The target was the DegV domain-containing protein YteA from Lactococcus lactis subsp. lactis: MTFQIMTDSTADLSPYYIKKHHLTVLGMTVTVGEETYETIGEAALDNSTLLAAIKKGATVHTSQINSGQFLEVFKKFASADEELLYLAFSSGLSGTYQSALIAQDMVLEEFPSAKITVVDTLAAASGEGFLVEETVKLRDSGKSLTETLEVLSDIIPRLQSRFMVDDLNHLARGGRIPKAVALVGTMANIKPLLDVDPEGRLRQVTKVRGKKKAINQLLEKSLEEMDTAYPRLLISYSGTDEIAQEIKKQAMQKKGISDVDVRPLSPTIVTHTGDGTIAIFSISRKSRE

The starting design was a 63-residue minibinder: MELLKTTIFTIKFKVKKKKKDYYAEYTVIITLRELEKDGKITYEVNIQIFRTGSSPVKKKKKN

Folding the sequences together gives this model.
């Protein structure tokens, strides 16, 4: 029995990947000034447009997916008697996970035999995407939902997300880090390094003088801790991909790496990180601390 | 760090809703991991619970 896979637009998945693997994806929206844009589909907000607006000082914010949107999709799968697994954007970063839980309960009013499973990935961007891609591999290899949940329960806490931003103000304005953290003065050449904690929230881990040194630290730590059963790195960026491609080149020189992939951050994530972000994702031998 | 054991089981609960009762099905996954830091060994238990299904309440003859 094949289960259906759903996620949201924060997972950094390409339209090609979504179509090829028959994924269902709900999009968040981004509001720039007075205009609201979709983040998936033909009319999806383009990152260069979004970053240009941010540079000009436009007011930007994102919306979560509401329970009505989830209910509509869950009813579709329930009415077709299909088993559905939704891999959700971290509950530490958005109310989207809670909205899905509400809809999961609501769908039972009409479809008491519904088989809807909602999983908190405690992840964002290509970290969430990493988990979706592993789930696709498991389904396509013939694993049941229960067998897949067993693997996910093991790898979700071991998914490491390590990233550098140009400054913390975008994250603070969006409420994804405490404003007190962003108010601490920084030197112009000091780059904050962040990760995602065990509760799926962003935290600053350290500060590093110099962008090149900061990036080298992200890569070195990721490679050092990587579980060789998952010999793969995902790299996400905002802005140009020149640095991300250089990181890929360096990572591919390490023995035991089978895949390094570079992809742009989704517009929803860019709204909160701003330009100049580099993120590296891997499955570590260690759980998040 | 090492995964030592995983235990998986399903629990069903009867849920009362407006006009129709149903069984909600949950999959429980319990993992035990061994962690070693600086020569010290500790253990971590993780419990995850997923709502994975539902089924109608089987009707019985009413008194």
């Amino acid at each position: 029995m094949t289960f259906q896979i759903m996620t949201d637009s924060t997972a950094d998945l390409s339209p090609y990947y979504i179509k090829k693997h028959h994924l269902t994806v709900l999009g968040m929206t981004v509001t720039v000034g007075e205009e609201t844009y979709e983040t998936i589909g033909e009319a999806a907000l383009d990152n260069s447009t979004l970053l240009a607006a941010i540079k000009k000082g436009a007011t930007v914010h994102t919306s979560q997916i509401n329970s009505g949107q989830f209910l509509e999709v869950f009813k579709k799968f329930a009415s077709a008697d299909e088993e559905l697994l939704y891999l959700a954007f971290s509950s530490g970063l958005s109310g989207t996970y809670q909205s899905a839980l509400i809809a999961q309960d609501m769908v039972l009013e009409e479809f008491p035999s519904a088989k809807i499973t909602v999983v908190d990935t405690l992840a964002a961007a290509s970290g969430e995407g990493f988990l979706v891609e592993e789930t696709v591999k498991l389904r396509d290899s013939g694993k049941s939902l229960t067998e897949t949940l067993e693997v996910l329960s093991d790898i979700i806490p071991r998914l490491q997300s390590r990233f550098m931003v140009d400054d913390l103000n975008h994250l603070a304005r969006g409420g994804r880090i405490p404003k007190a953290v962003a108010l601490v003065g920084t030197m112009a050449n000091i780059k904050p390094l962040l990760d995602v904690d065990p509760e799926g929230r962003l935290r600053q881990v350290t500060k590093v003088r110099g962008k090149k040194k900061a990036i080298n630290q992200l890569l070195e730590k990721s490679l050092e801790e990587m579980d060789t059963a998952y010999p793969r790195l995902l790299i996400s960026y905002s802005g140009t991909d020149e640095i991300a491609q250089e990181i890929k080149k360096q990572a591919m020189q390490k023995k035991g790496i089978s895949d390094v992939d570079v992809r742009p951050l989704s517009p929803t994530i860019v709204t909160h990180t701003g330009d100049g972000t580099i993120a590296i994702f891997s499955i570590s031998r260690k759980s998040r601390e | 760090m090492e995964l030592l054991k995983t235990t998986i089981f399903t629990i069903k609960f009867k849920v009362k809703k407006k006009k129709k009762d149903y069984y909600a099905e949950y999959t429980v996954i319990i993992t035990l991991r061994e962690l070693e830091k600086d020569g010290k060994i500790t253990y971590e238990v993780n419990i995850q619970i997923f709502r994975t299904g539902s089924s109608p309440v089987k009707k019985k003859k009413k008194n």

The site on YteA included a helical patch at Q104, D105 and L108, a loop from P112 to A114, a strand from I116 to V119, and a helical face from T146 to R158, with loop residues R285 to S287 also taking part. The binder faced it with three strands. Below, residue numbers above 100 always belong to the target and the rest to the binder.

All structures and outcomes here were computed, and none was confirmed by experiment. Each round edited the best design so far, called the parent.

## Round 1: Y22R

Grafting Y22R onto the starting design greatly improved its predicted grip on the target. On the binder's second strand, tyrosine had rested against L108 and P112. Arginine stayed against P112 and also hydrogen bonded to its backbone, a natural role for a long side chain tipped with donors.

The pose shifted too. Binder T10 and K12 gained hydrogen bonds to target E150 and T146, and the backbone of M1 gained one to R285, while T52 left T117 and S54 lost its bond to A114. The benefit probably came from this whole rearrangement. The edited design became the parent.

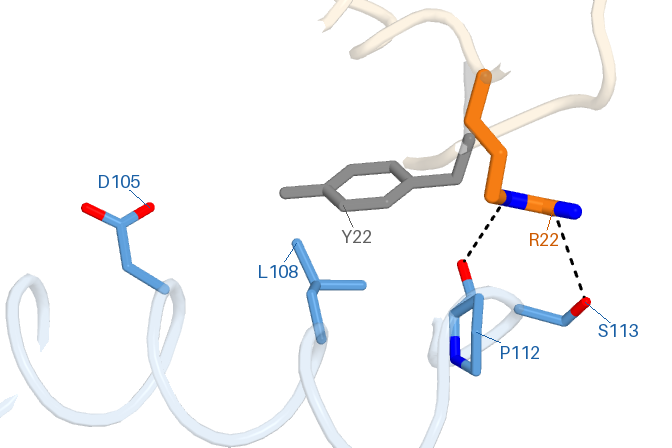
Y22R beside target D105, L108, P112 and S113, with the old side chain in gray, the new one in orange and target residues in blue. Here and below, any dashes link polar atoms that lie close in one sampled model; the text counts only contacts that most of the models share.

## Round 2: T31V

When T31V was introduced, the modelled complex was tighter. Threonine, on the second strand, had touched D154, whereas valine touched both S153 and D154. Binder M1 also picked up contact with K286. Valine trades a hydroxyl for a methyl at nearly the same size, which may have given a snugger fit against the helix. The edit joined Y22R in the parent.

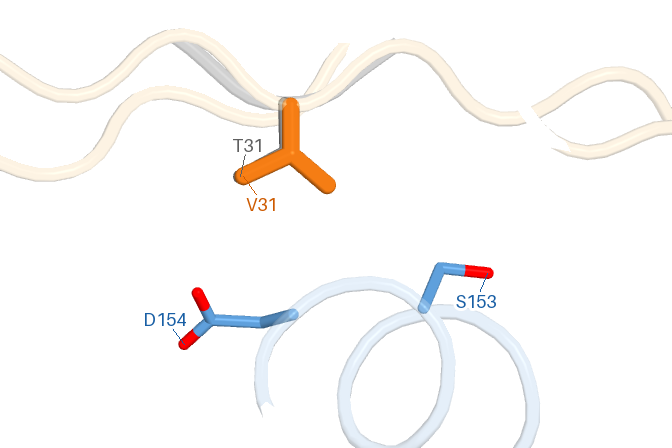
T31V with target S153 and D154.

## Round 3: I8T

Predicted binding after I8T was much weaker. Isoleucine on the first strand had lain against E150, and threonine hydrogen bonded to it instead. Binder T6 also met E150, but the bonds made by M1, T10 and K12 vanished. Glutamate has a nonpolar stem as well as a charged tip, and an isoleucine beside it may have kept the strand in place. The parent kept I8.

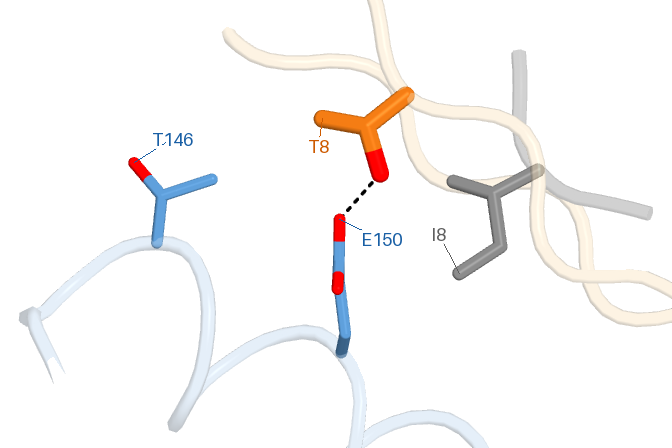
I8T near target T146 and E150, with the old binder laid onto the new pose.

## Round 4: R22Y

With R22Y put into the binder, binding was expected to weaken sharply. The restored tyrosine touched L108 and hydrogen bonded to D105, but gave up the bond to the P112 backbone. Despite new contacts from T6, R51 and S54, the M1, T10 and K12 bonds were lost again, suggesting that arginine supported the wider pose. R22 stayed.

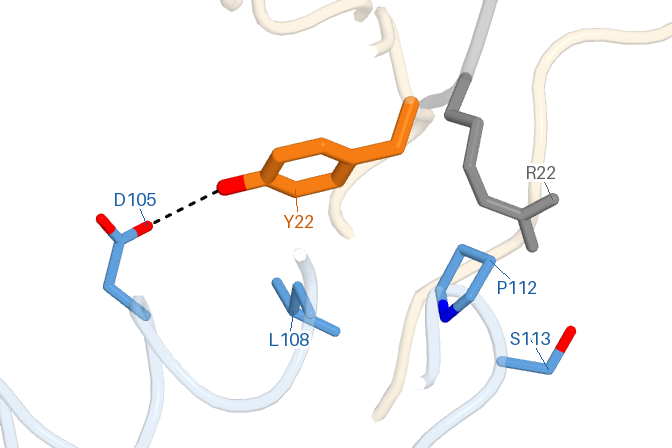
R22Y among target D105, L108, P112 and S113.

## Round 5: Q48L

Grafting Q48L onto the parent left its predicted grip essentially unchanged. Glutamine and leucine both sat against S153 from the third strand, so the amide appeared dispensable in this pose. The edit was not carried forward.

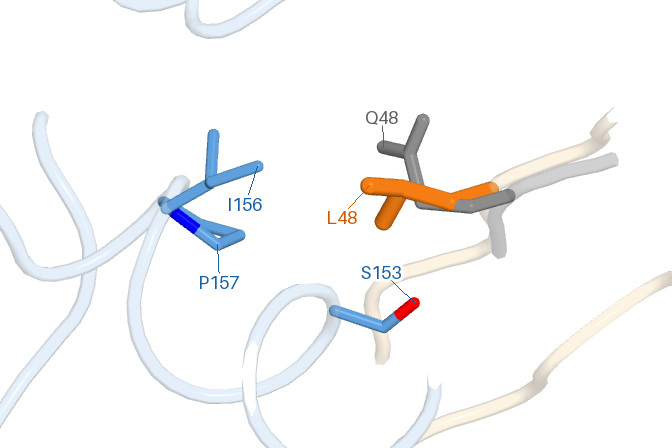
Q48L with target S153, I156 and P157.

## Round 6: N46Y

When N46Y was introduced, the computed complex was weaker. Asparagine on the third strand had touched P157 and hydrogen bonded to S287. Tyrosine contacted S153 and P157 but dropped that bond, while M1 lost its hold on R285 and K286, and binder E44 left K286. The bulky ring may have eased the binder away from this target loop. N46 was retained.

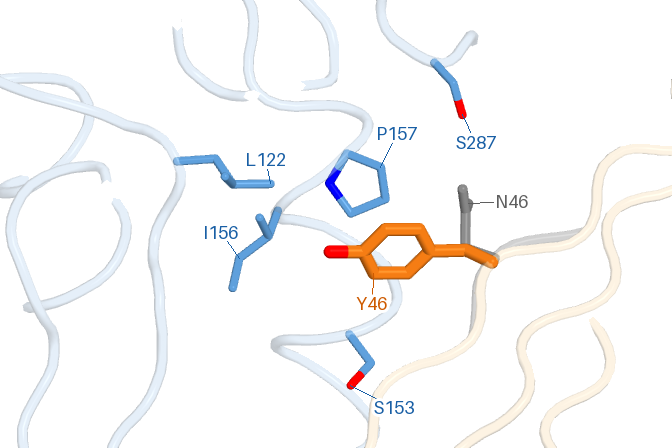
N46Y near target S153, I156, P157 and S287.

## Round 7: V31Y

Modelled binding after V31Y was far weaker. Tyrosine kept contact with S153 and added a hydrogen bond to its backbone, but no longer touched D154. Although T52 regained T117, M1 and E44 came off K286, and N46 came off P157. The ring was probably too large for a spot that suited valine, which remained in the parent.

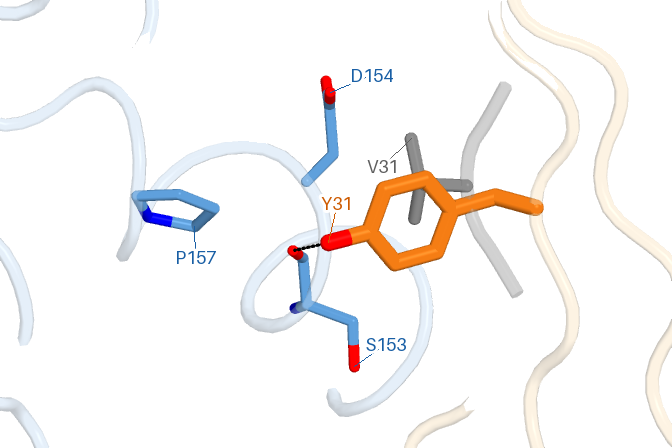
V31Y with target S153, D154 and P157.

## Round 8: R51H

With R51H in the binder, binding was predicted to stay about the same. Histidine preserved this third-strand position's backbone hydrogen bond and contact with Q104, but lost arginine's salt bridge to D105 and contact with L108. Binder R22 and S54 moved against L108, and R22 ceased to lean on P112. Either the salt bridge contributed little or the new contacts compensated. The parent kept R51.

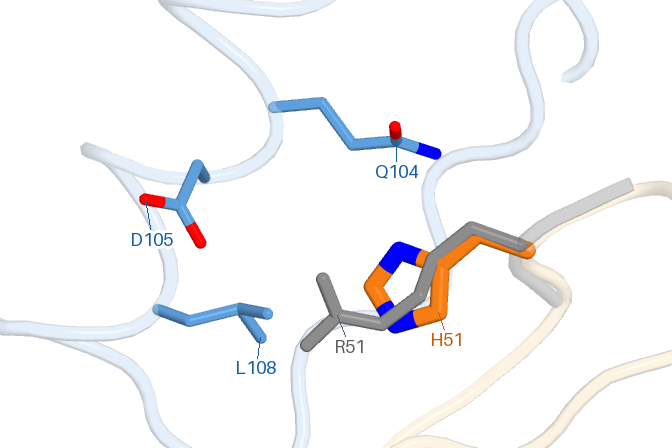
R51H beside target Q104, D105 and L108.

## Round 9: R22L

Grafting R22L onto the parent greatly loosened its predicted grip. Leucine touched E109 and P112, but its hydrocarbon side chain could not donate a hydrogen bond to the loop. The M1, T10 and K12 bonds disappeared as well, though M1 now rested on R285 and I8 reached T146. Simply touching P112 seemed insufficient, and the edit was dropped.

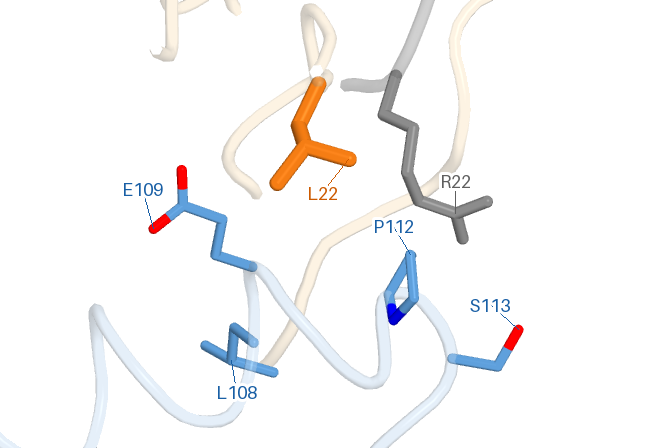
R22L among target L108, E109, P112 and S113.

## Round 10: K12R

When K12R was introduced, the modelled complex was little different. Lysine on the first strand had both lain against T146 and hydrogen bonded to it, and arginine kept the bond alone. Either long donor seemed adequate, so K12 stayed.

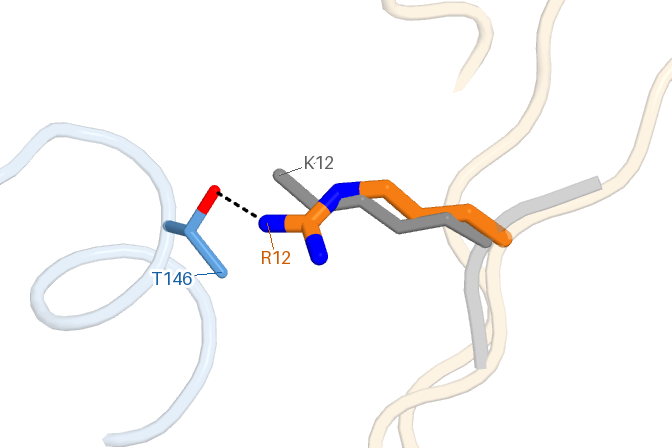
K12R next to target T146.

## Round 11: I29V

Predicted binding after I29V was about the same. Isoleucine on the second strand had nestled against L149, E150 and S153. The shorter valine lost L149, and binder S54 lost its bond to the P112 backbone, with no evident cost. The parent retained I29.

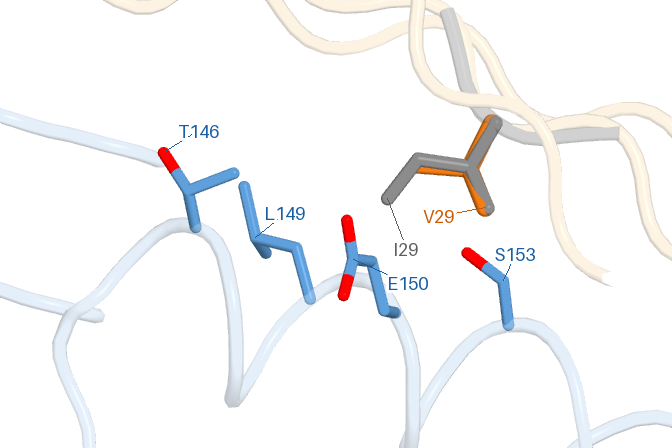
I29V with target T146, L149, E150 and S153.

## Round 12: M1D

With M1D at the binder's N terminus, binding was expected to hold roughly steady. Aspartate kept the backbone hydrogen bond to R285 and the contact with K286, and added a salt bridge to that lysine. Binder K20 also reached E109. A charge pair at a flexible chain end often gains little over contact with water, which may explain the result. The edit was not kept.

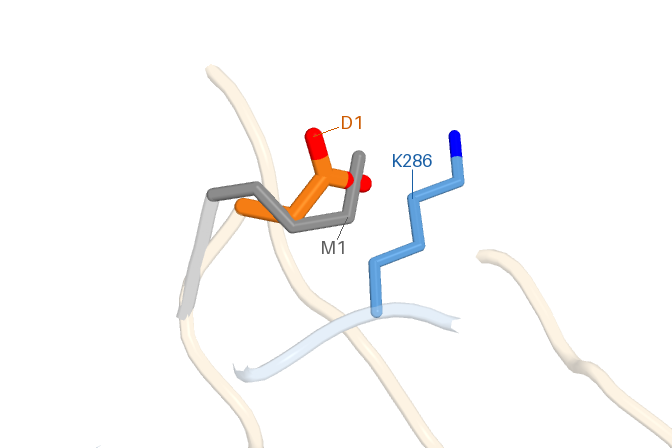
M1D beside target K286.

## Round 13: E2Q

Grafting E2Q onto the parent left its computed grip much as it was. Glutamate on the first strand had only grazed R285, and glutamine did likewise. The negative charge apparently contributed little, and the parent was unchanged.

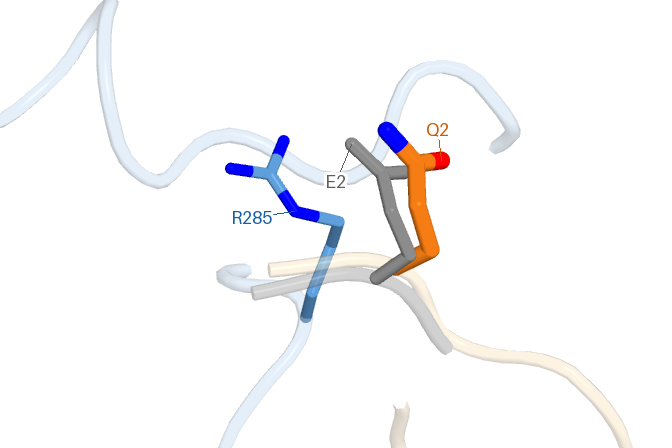
E2Q near target R285.

## Round 14: R22V

When R22V was introduced, the predicted complex was much weaker. Arginine had bonded to the P112 backbone, while the short valine made no lasting contact with the target. New contacts from T6, I8 and K17 appeared, but the M1, T10 and K12 bonds were lost, as with tyrosine and leucine. This again suggested that arginine's reach to the loop held the pose together, and R22 remained.

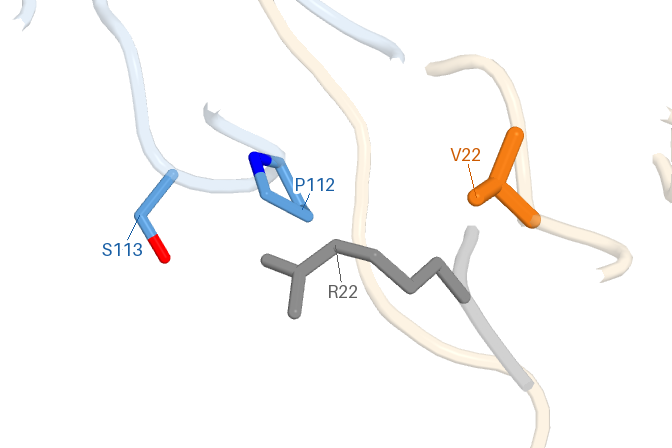
R22V with target P112 and S113.

## Round 15: I29L

Computed binding after I29L was far weaker. Leucine touched L149, E150 and S153 just as isoleucine had, and binder Q48 even gained a hydrogen bond to the S153 backbone, so the contacts did not explain the drop. One possibility is that this position needed the beta-branched shape shared by isoleucine and valine, which tends to suit strands. The edit was discarded.

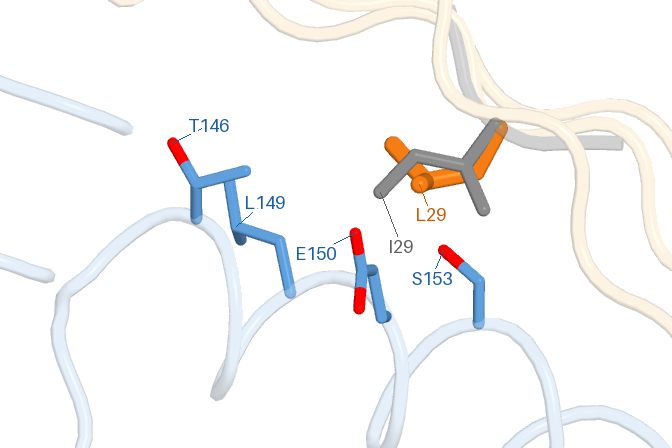
I29L among target T146, L149, E150 and S153.

## Round 16: E2K

With E2K in the binder, binding was predicted to remain about the same. Lysine, like glutamate, merely brushed R285. Even a charge reversal went unpenalized, probably because the position lay at the fringe of the interface. E2 stayed.

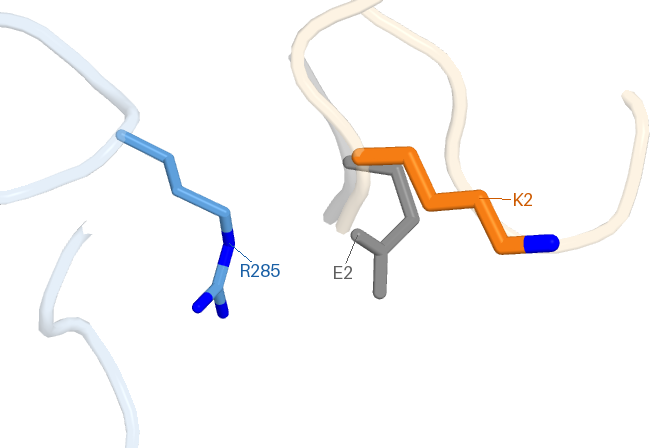
E2K near target R285.

## What the predictions favored

The best design carried Y22R/T31V and was predicted to bind far better than the start, with a confidently modelled interface: MELLKTTIFTIKFKVKKKKKDRYAEYTVIIVLRELEKDGKITYEVNIQIFRTGSSPVKKKKKN

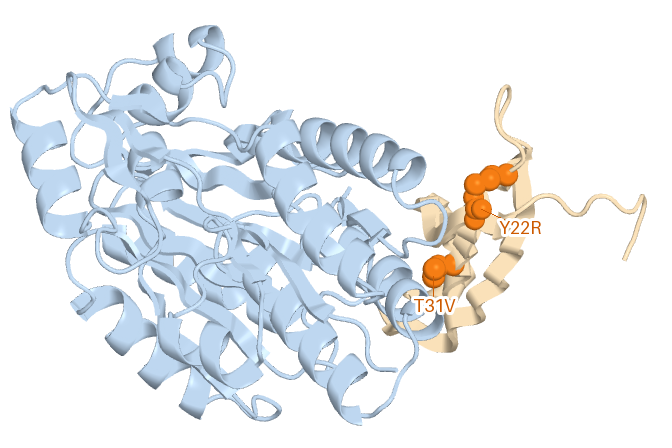
The whole final complex, with the target in pale blue, the binder in pale orange and the side chains changed by Y22R/T31V as orange spheres.

Against YteA, the predictions favored arginine at binder position 22, hydrogen bonded to the backbone of target P112. Tyrosine, leucine and valine all fared much worse there. Along the target's helical face, they favored nonpolar, beta-branched side chains: isoleucine at 8 against E150, isoleucine or valine at 29 against E150 and S153, and valine at 31 against S153 and D154. Asparagine at 46, bonded to S287, was preferred over tyrosine.

Hydrogen bonds from T10 to E150, K12 to T146 and the M1 backbone to R285 accompanied the favored pose. Binder F50 against V119 and L149, R33 paired with D154, and E44 bonded to S287 also belonged to the modelled interface, though no edit tested them. Positions 1, 2, 12, 48 and 51 tolerated the replacements tried without gaining from them.

The predictions argued against threonine at 8, leucine at 29 and a bulky tyrosine at 31 or 46. An extra hydrogen bond or salt bridge did not reliably help, and the favored side chains were those that fitted locally while preserving contacts across the rest of the site.